Client: The target is a GyrI-like domain-containing protein from Methanocrinis, or perhaps one domain of it: MSQYEIKIKNVPALRVASLWGKGLPFAVTVPEAYEELAAWMAKKSIPLPSGSPMGLALYYDDPASVPPEEVRFKVAMPVAAETPE
The starting binder is a nanobody, numbered straight along its chain: QVQLVETGGGLVQAGGSLRLSCAASGNISGILEMGWFRQAPGKQRELVAAITRGGREFYADSVKGRFTISRDNTKGSVYLQMNSLKPEDTAVYYCAAWVEVAPGLLRAYWGRGTQVTVSS

Computed backbone of the complex, before any changes:
Amino acid sequence: MSQYEIKIKNVPALRVASLWGKGLPFAVTVPEAYEELAAWMAKKSIPLPSGSPMGLALYYDDPASVPPEEVRFKVAMPVAAETPE
Amino acid sequence: QVQLVETGGGLVQAGGSLRLSCAASGNISGILEMGWFRQAPGKQRELVAAITRGGREFYADSVKGRFTISRDNTKGSVYLQMNSLKPEDTAVYYCAAWVEVAPGLLRAYWGRGTQVTVSS
Repeated sequence: MSQYEIKIKNVPALRVASLWGKGLPFAVTVPEAYEELAAWMAKKSIPLPSGSPMGLALYYDDPASVPPEEVRFKVAMPVAAETPE
Repeated sequence: QVQLVETGGGLVQAGGSLRLSCAASGNISGILEMGWFRQAPGKQRELVAAITRGGREFYADSVKGRFTISRDNTKGSVYLQMNSLKPEDTAVYYCAAWVEVAPGLLRAYWGRGTQVTVSS
């Protein structure tokens, strides 16, 4: 009767370049943070992952509970495992 | 996953009004922010308006006082009332949503867009 199979798997850790961002609306602030991260990566000669940026965004504050200018988030892009700090 | 479908675009004379609707489907409970963007030929896509789950509204300077964004959290829908339309408002209008897809993890979803044409 079950149509699903649930598995627990080990997955490799992901090395990322990351940057703190702040503020709402996410429609403005998230893309701006990615642009700054990409510019930093280019300056450091760190290649972007294959083609288009498929980055991650993590938010750390409830947008409904925190002043809009205070909402914290982080943007991240995968990098090669050998990438220096 | 979230899918977004825009409706309400069309042709209107300068000074007229249109109301755009965006229906979200799929796992809509995680939507934190929705908004409208537009792209005219030869121009970059730009923010028009955004609204948070809590109802806070944001507008581009070029549309303040003429456009109103609103949201129905229970339906995952967002609306854009566009009044006093000008030919420079002519563009494809896209709906977008920022969604919590896992605890603390944010992802953006985009609609296919709807054409708005304002004739002089």
The structures and every shift in binding discussed here are computed, not measured, so whether any design really binds is unknown. First round: Gly104, in CDR3, becomes Met. Is the predicted binding tighter or looser after Gly104 to Met?

Consultant: Tighter, by prediction. Gly104 has no side chain, and it meets the target only through a backbone-to-backbone hydrogen bond with the target's Tyr59. Met104 keeps that bond and lays its side chain against the target's Tyr60. The likely benefit is the extra greasy surface, which suits an aromatic neighbour. Met104 is carried forward, and this design becomes the incumbent.

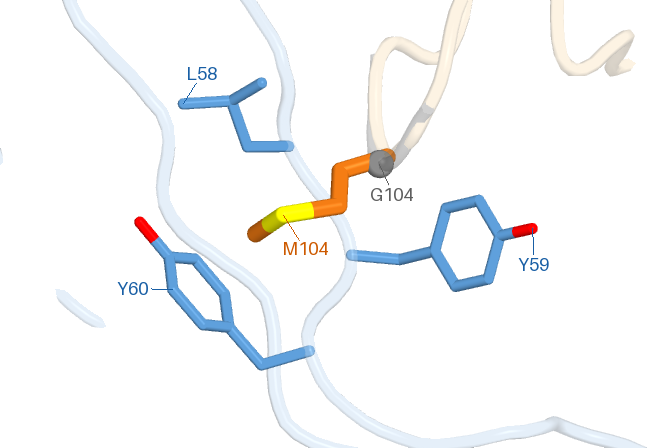
Gly104 to Met, with the old side chain in gray, the new one in orange and the target's Leu58, Tyr59 and Tyr60 in blue. Dashes in these pictures mark polar contacts in a single prediction; a bond that most other predictions lack is treated as absent in the text.

Client: The next round makes two changes side by side in CDR3: Leu105 to Ala and Leu106 to Ile. In which direction does the pair shift predicted affinity?

Consultant: Sharply downward, by prediction. In the incumbent, Leu105 rests on the target's Leu58, while Leu106 covers Phe26, Ala57 and Tyr59 and shares a backbone-to-backbone hydrogen bond with Ala57. With both changes in place, the model finds no placement it can trust, so there are no new contacts to compare. Ala is much smaller than Leu, so lost greasy cover is a plausible cause, but the round can't say which change does the harm. Both leucines stay.

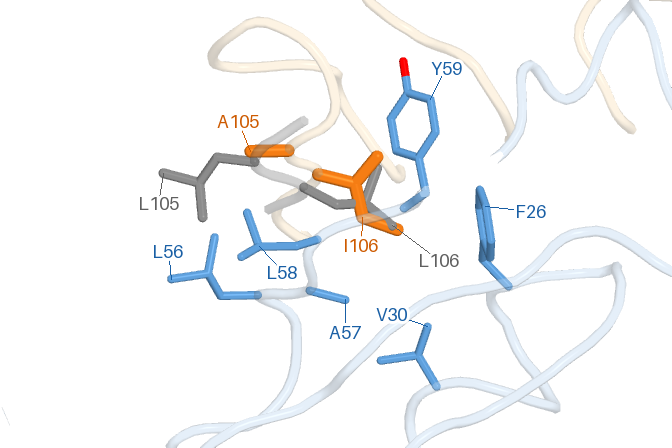
Leu106 to Ile and Leu105 to Ala, near the target's Phe26, Val30, Leu56, Ala57, Leu58 and Tyr59.

Client: Now CDR2, again with two changes: Thr52 to Met and Phe58 to Glu. Rate the pair as positive, negative or null for predicted affinity.

Consultant: Strongly negative, most likely. Thr52 only grazes the target's Leu24, whereas Phe58 sits firmly against Leu24 and Pro25. The changed design has no reliable modelled pose. Glu58 is the natural suspect, since it would put a negative charge where the target offers greasy side chains, but Thr52 to Met is not tested separately. The incumbent keeps Thr52 and Phe58.

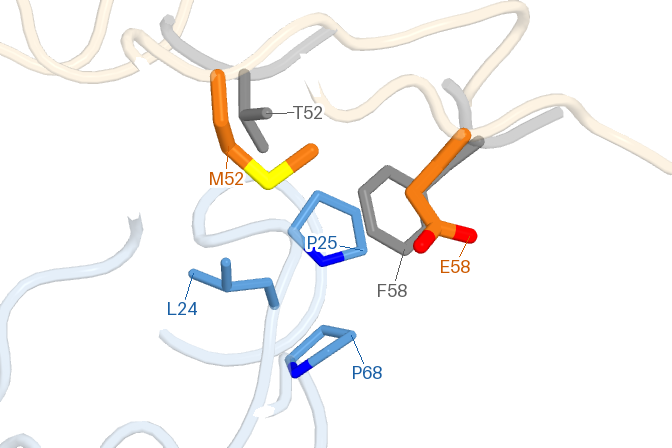
Phe58 to Glu and Thr52 to Met, beside the target's Leu24, Pro25 and Pro68.

Client: Back to CDR3, with Trp98 to Tyr alone. What is your verdict on its predicted effect: a help, a hindrance, or neither?

Consultant: Neither, really; predicted binding is about the same. Trp98 lies against the target's Phe26 and Ala27. Tyr98 holds both and also reaches Val30. Both side chains are aromatic, which probably explains why one can stand in for the other. The change is not carried forward, so Trp98 remains.

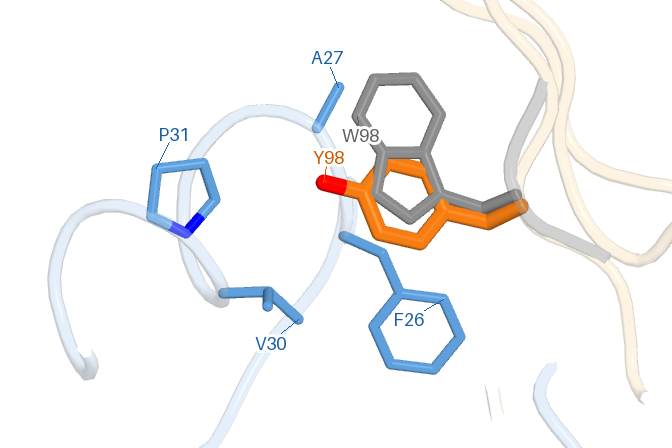
Trp98 to Tyr, with the target's Phe26, Ala27, Val30 and Pro31.

Client: Same residue, different partner: Trp98 to Phe together with Leu105 to Lys, both in CDR3. Is this predicted to be a worse binder than the incumbent?

Consultant: Yes, it is predicted to bind far worse. Trp98 covers Phe26 and Ala27 on the target, and Leu105 covers Leu58. The model can't place the double variant with confidence, so neither new side chain has contacts to read. Lys105 would bring a positive charge to a greasy contact, which is a reasonable suspicion, but Phe98 is not cleared either. Trp98 and Leu105 both stay.

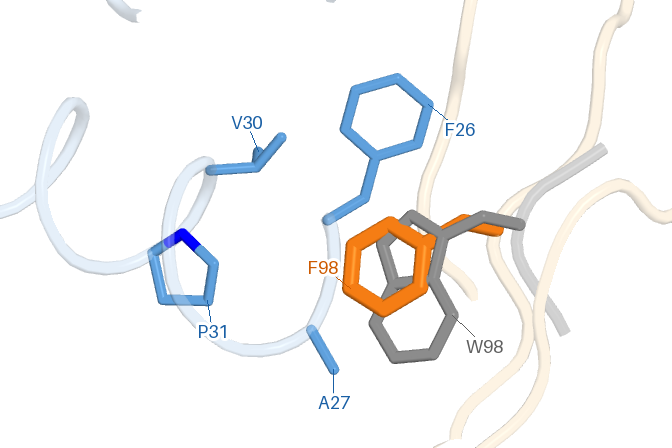
Trp98 to Phe, with the target's Phe26, Ala27, Val30 and Pro31.

Client: Next, Arg56 in CDR2 becomes Tyr. Tighter or looser predicted binding?

Consultant: Tighter, by prediction. Arg56 rests on the target's Pro68. Tyr56 keeps that contact and adds Leu24. Nearby, the binder's Leu32 picks up Phe26 and Pro63, and Leu47 picks up Ala27, although Phe58 gives up Leu24 and Leu106 gives up Tyr59. An aromatic ring probably suits this proline and leucine better than a charged chain does. Tyr56 joins Met104 in the new incumbent.

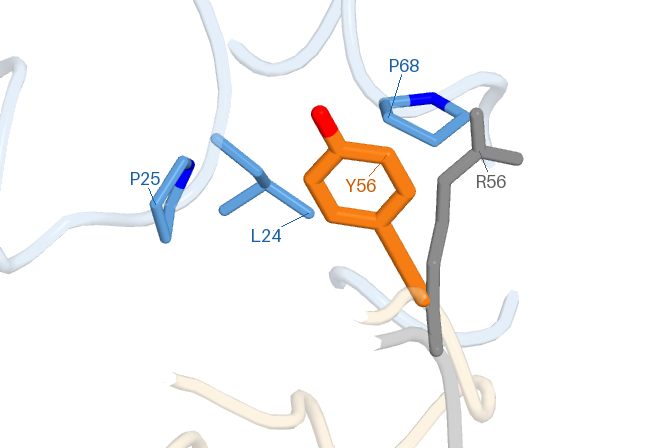
Arg56 to Tyr, with the target's Leu24, Pro25 and Pro68.

Client: Staying in CDR2, Arg53 to Met. Which way does that shift predicted affinity?

Consultant: Downward; affinity likely drops. Arg53 forms a salt bridge with the target's Asp62. Met53 has no steady contact with the target at all, and Leu32 also lets go of Phe26 and Pro63. The probable reason is that a greasy side chain has little to offer an acidic neighbour. Arg53 stays.

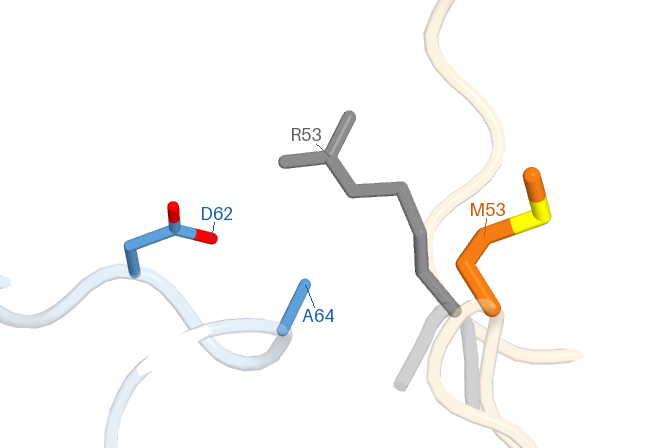
Arg53 to Met, with the target's Asp62 and Ala64.

Client: One position along in CDR2, Gly54 to Trp. Positive, negative or null for predicted affinity?

Consultant: Strongly negative, most likely, even though contact is gained. Gly54 merely brushes the target's Pro63 and Ala64, while Trp54 presses on both. Around it, Leu32 loses Phe26 and Pro63, and Leu47 trades Ala27 for Val28. Phe58 regains Leu24, and Leu106 regains Tyr59. The contact list alone doesn't account for so large a drop; the bulk of Trp in a tight spot is a fair guess. Gly54 is kept.

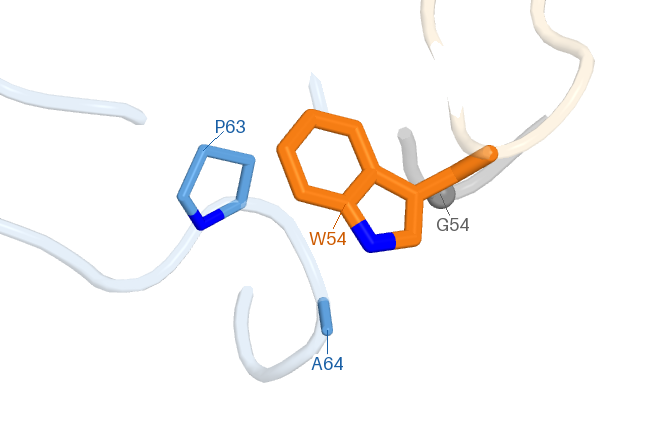
Gly54 to Trp, with the target's Pro63 and Ala64.

Client: And a much smaller side chain at the same place, Gly54 to Ala? Give me your verdict on its predicted effect: help, hindrance, or neither.

Consultant: A hindrance, by prediction, though a milder one than Trp. Ala54 makes firm contact with the target's Ala64, yet the neighbours shift just as they do with Trp54: Leu32 again comes away from Phe26 and Pro63. That fits a spot with little room for any side chain, although this is inferred from two variants. The incumbent keeps Gly54.

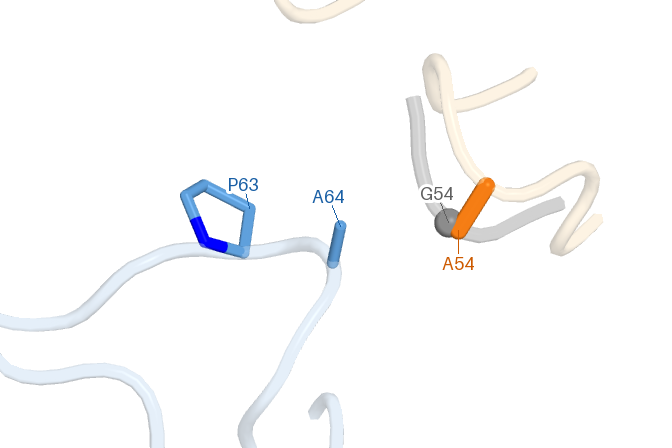
Gly54 to Ala, with the target's Pro63 and Ala64.

Client: Two changes in separate loops now: Arg53 to Ser in CDR2 and Leu105 to Val in CDR3. Is this predicted to be a worse binder than the incumbent?

Consultant: No, it is predicted to bind about the same. Ser53 gives up the salt bridge with the target's Asp62 and only grazes Pro63 and Ala64. Val105 holds on to Leu58, as Leu105 does. Leu106 gains Tyr59, while Leu32 loses Phe26. Ser is polar, so it may sit near Asp62 more comfortably than Met does, but one change could also be masking the other. Neither is carried forward.

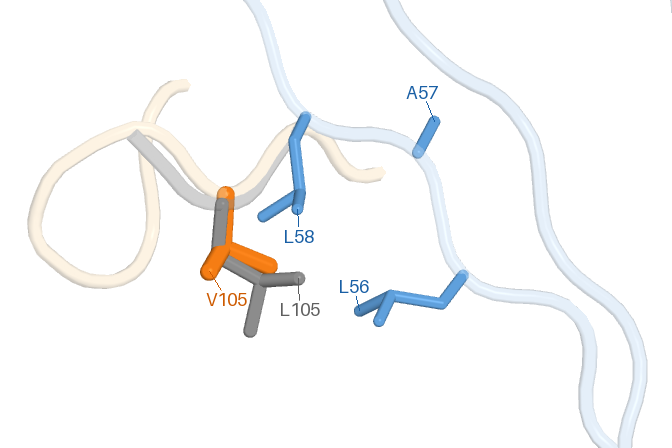
Leu105 to Val, with the target's Leu56, Ala57 and Leu58.

Client: To CDR1, with Glu33 to Thr. Tighter or looser predicted binding?

Consultant: Much looser, by prediction. Glu33 lies against the target's Pro25 and Phe26, and its side chain hydrogen-bonds to the backbone of Phe26 and Ala27. No dependable pose emerges for Thr33. Thr is shorter and uncharged, so it probably can't replace what Glu provides. Glu33 stays.

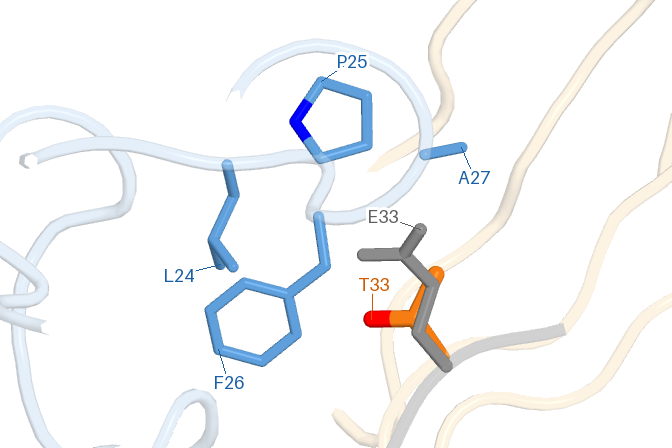
Glu33 to Thr, the variant laid onto the earlier design's pose, with the target's Leu24, Pro25, Phe26 and Ala27.

Client: Two more in CDR3: Glu100 to Asp and Leu106 to Arg. In which direction does predicted affinity move?

Consultant: Steeply downward, by prediction. Glu100 both touches and hydrogen-bonds to the target's Tyr59. Leu106 covers Phe26 and Ala57 and shares a backbone-to-backbone hydrogen bond with Ala57. The double variant can't be placed reliably. A charged Arg106 looks badly matched to that greasy patch, but Asp100 is also shorter than Glu, and the round doesn't separate them. Glu100 and Leu106 remain.

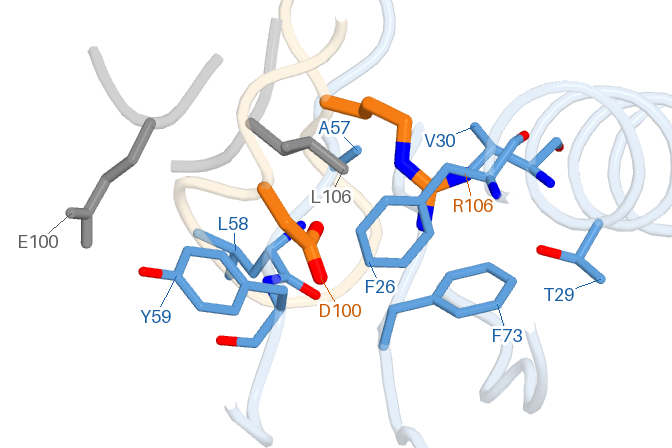
Leu106 to Arg and Glu100 to Asp, the variant laid onto the earlier design's pose, with the target's Phe26, Thr29, Val30, Ala57, Leu58, Tyr59 and Phe73.

Client: Position 56 in CDR2 again: Tyr56 to Ile. Positive, negative or null for predicted affinity?

Consultant: Negative, most likely. Tyr56 touches the target's Leu24 and Pro68, but Ile56 keeps only Pro68. Phe58 picks up Leu24 instead, Leu47 swaps Ala27 for Val28, and Leu32 loses Phe26 and Pro63. Ile is greasy but not aromatic, which suggests that the ring itself matters here. Tyr56 stays.

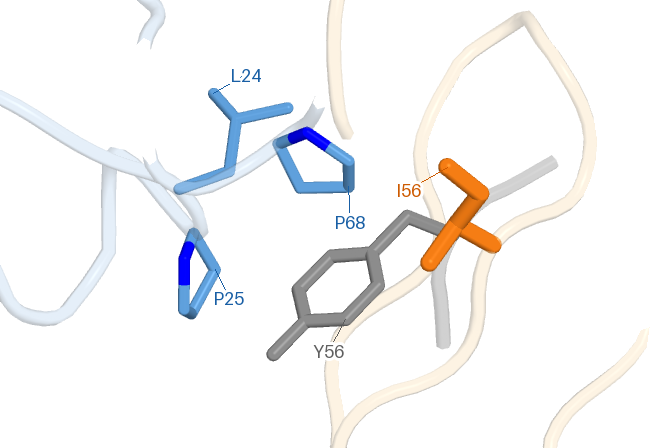
Tyr56 to Ile, with the target's Leu24, Pro25 and Pro68.

Client: A pair across two loops: Glu33 to Tyr in CDR1 and Tyr56 to Phe in CDR2. Your verdict on the predicted effect: help, hindrance, or neither?

Consultant: A severe hindrance, by prediction. Glu33 contacts the target's Pro25 and Phe26 and hydrogen-bonds to the backbone of Phe26 and Ala27; Tyr56 covers Leu24 and Pro68. The model has no trustworthy pose for the pair. Losing the acidic group at 33 is the likelier cause, given how badly Thr33 fares alone, but Phe56 is never isolated. The incumbent keeps Glu33 and Tyr56.

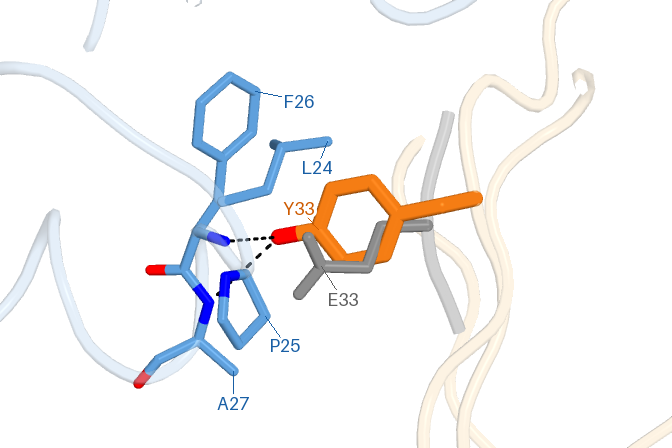
Glu33 to Tyr, with the target's Leu24, Pro25, Phe26 and Ala27.

Client: CDR3 once more, with Leu106 to Met and Ala108 to Phe. Is this predicted to be a worse binder than the incumbent?

Consultant: No, it is predicted to bind better. Met106 keeps Phe26, Ala57 and the backbone-to-backbone hydrogen bond with Ala57, and adds the target's Tyr59. Residue 108 has no steady target contact before or after. Trp98 exchanges Ala27 for Val30 and Ala57, and Leu105 gains Leu56. Met's long, greasy side chain plausibly suits this patch, but the gain belongs to the pair. Met106 and Phe108 are both carried forward in the new incumbent.

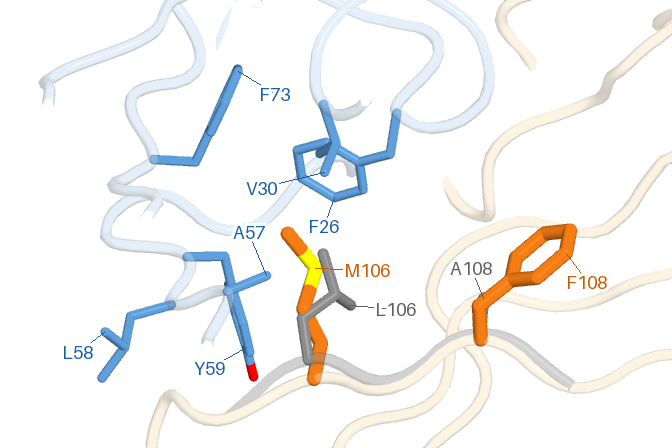
Leu106 to Met and Ala108 to Phe, with the target's Phe26, Val30, Ala57, Leu58, Tyr59 and Phe73.

Client: Next, Gly30 to Ser in CDR1 with Met104 to Arg in CDR3. Tighter or looser predicted binding?

Consultant: Neither, really; predicted binding is about level. Residue 30 has no steady target contact in either form. Arg104 keeps Tyr60 and the backbone-to-backbone hydrogen bond with Tyr59, then adds contact with Leu58 and a side-chain hydrogen bond to the backbone of Tyr59. Why those extras bring no predicted gain is not clear from the contacts. Gly30 and Met104 stay.

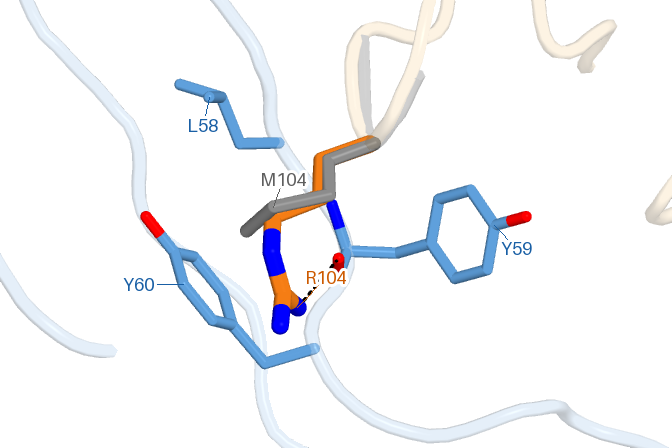
Met104 to Arg, with the target's Leu58, Tyr59 and Tyr60.

Client: Which design stands at the end, and how does it compare with the start?

Consultant: The incumbent with Tyr56, Met104, Met106 and Phe108 is the overall best. It is predicted to bind far better than the starting design, though its modelled interface earns only moderate confidence.
The final sequence: QVQLVETGGGLVQAGGSLRLSCAASGNISGILEMGWFRQAPGKQRELVAAITRGGYEFYADSVKGRFTISRDNTKGSVYLQMNSLKPEDTAVYYCAAWVEVAPMLMRFYWGRGTQVTVSS

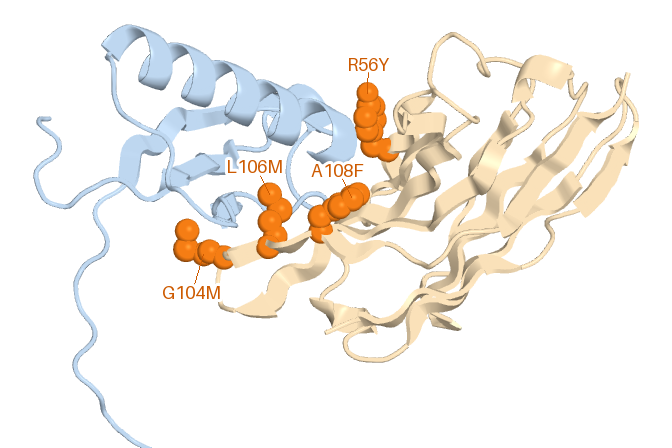
The whole final complex, with the target in pale blue, the binder in pale orange and the side chains that differ from the start as orange spheres.

Client: So what does this target want from a binder?

Consultant: The predictions favor a mostly greasy surface with a few well-placed polar contacts. At 33, they favor Glu, whose side chain bonds to the backbone of the target's Phe26 and Ala27; Thr alone is costly. At 56, an aromatic Tyr over Leu24 and Pro68 is preferred to Arg or Ile. At 54, Gly is best left alone, since both Ala and Trp hurt.

In CDR3, position 98 accepts Trp or Tyr against Phe26. Position 104 gains from a long side chain near Tyr60: Met helps, and Arg looks equivalent when paired with Ser30. Position 106 wants a greasy side chain over Phe26 and Ala57, with Met favored, though only alongside Phe108. Position 105 also appears to want a greasy residue, and Val seems tolerable.

Some advice is less certain. Avoid Met at 53, beside Asp62; Arg is the safe choice, though Ser holds level when paired with Val105. Keeping Phe58 and Glu100 is prudent, but their replacements are tested only in pairs. The same caution applies to charge at 58, 105 and 106: every design that introduces it there is predicted to fare far worse, always with a second change present.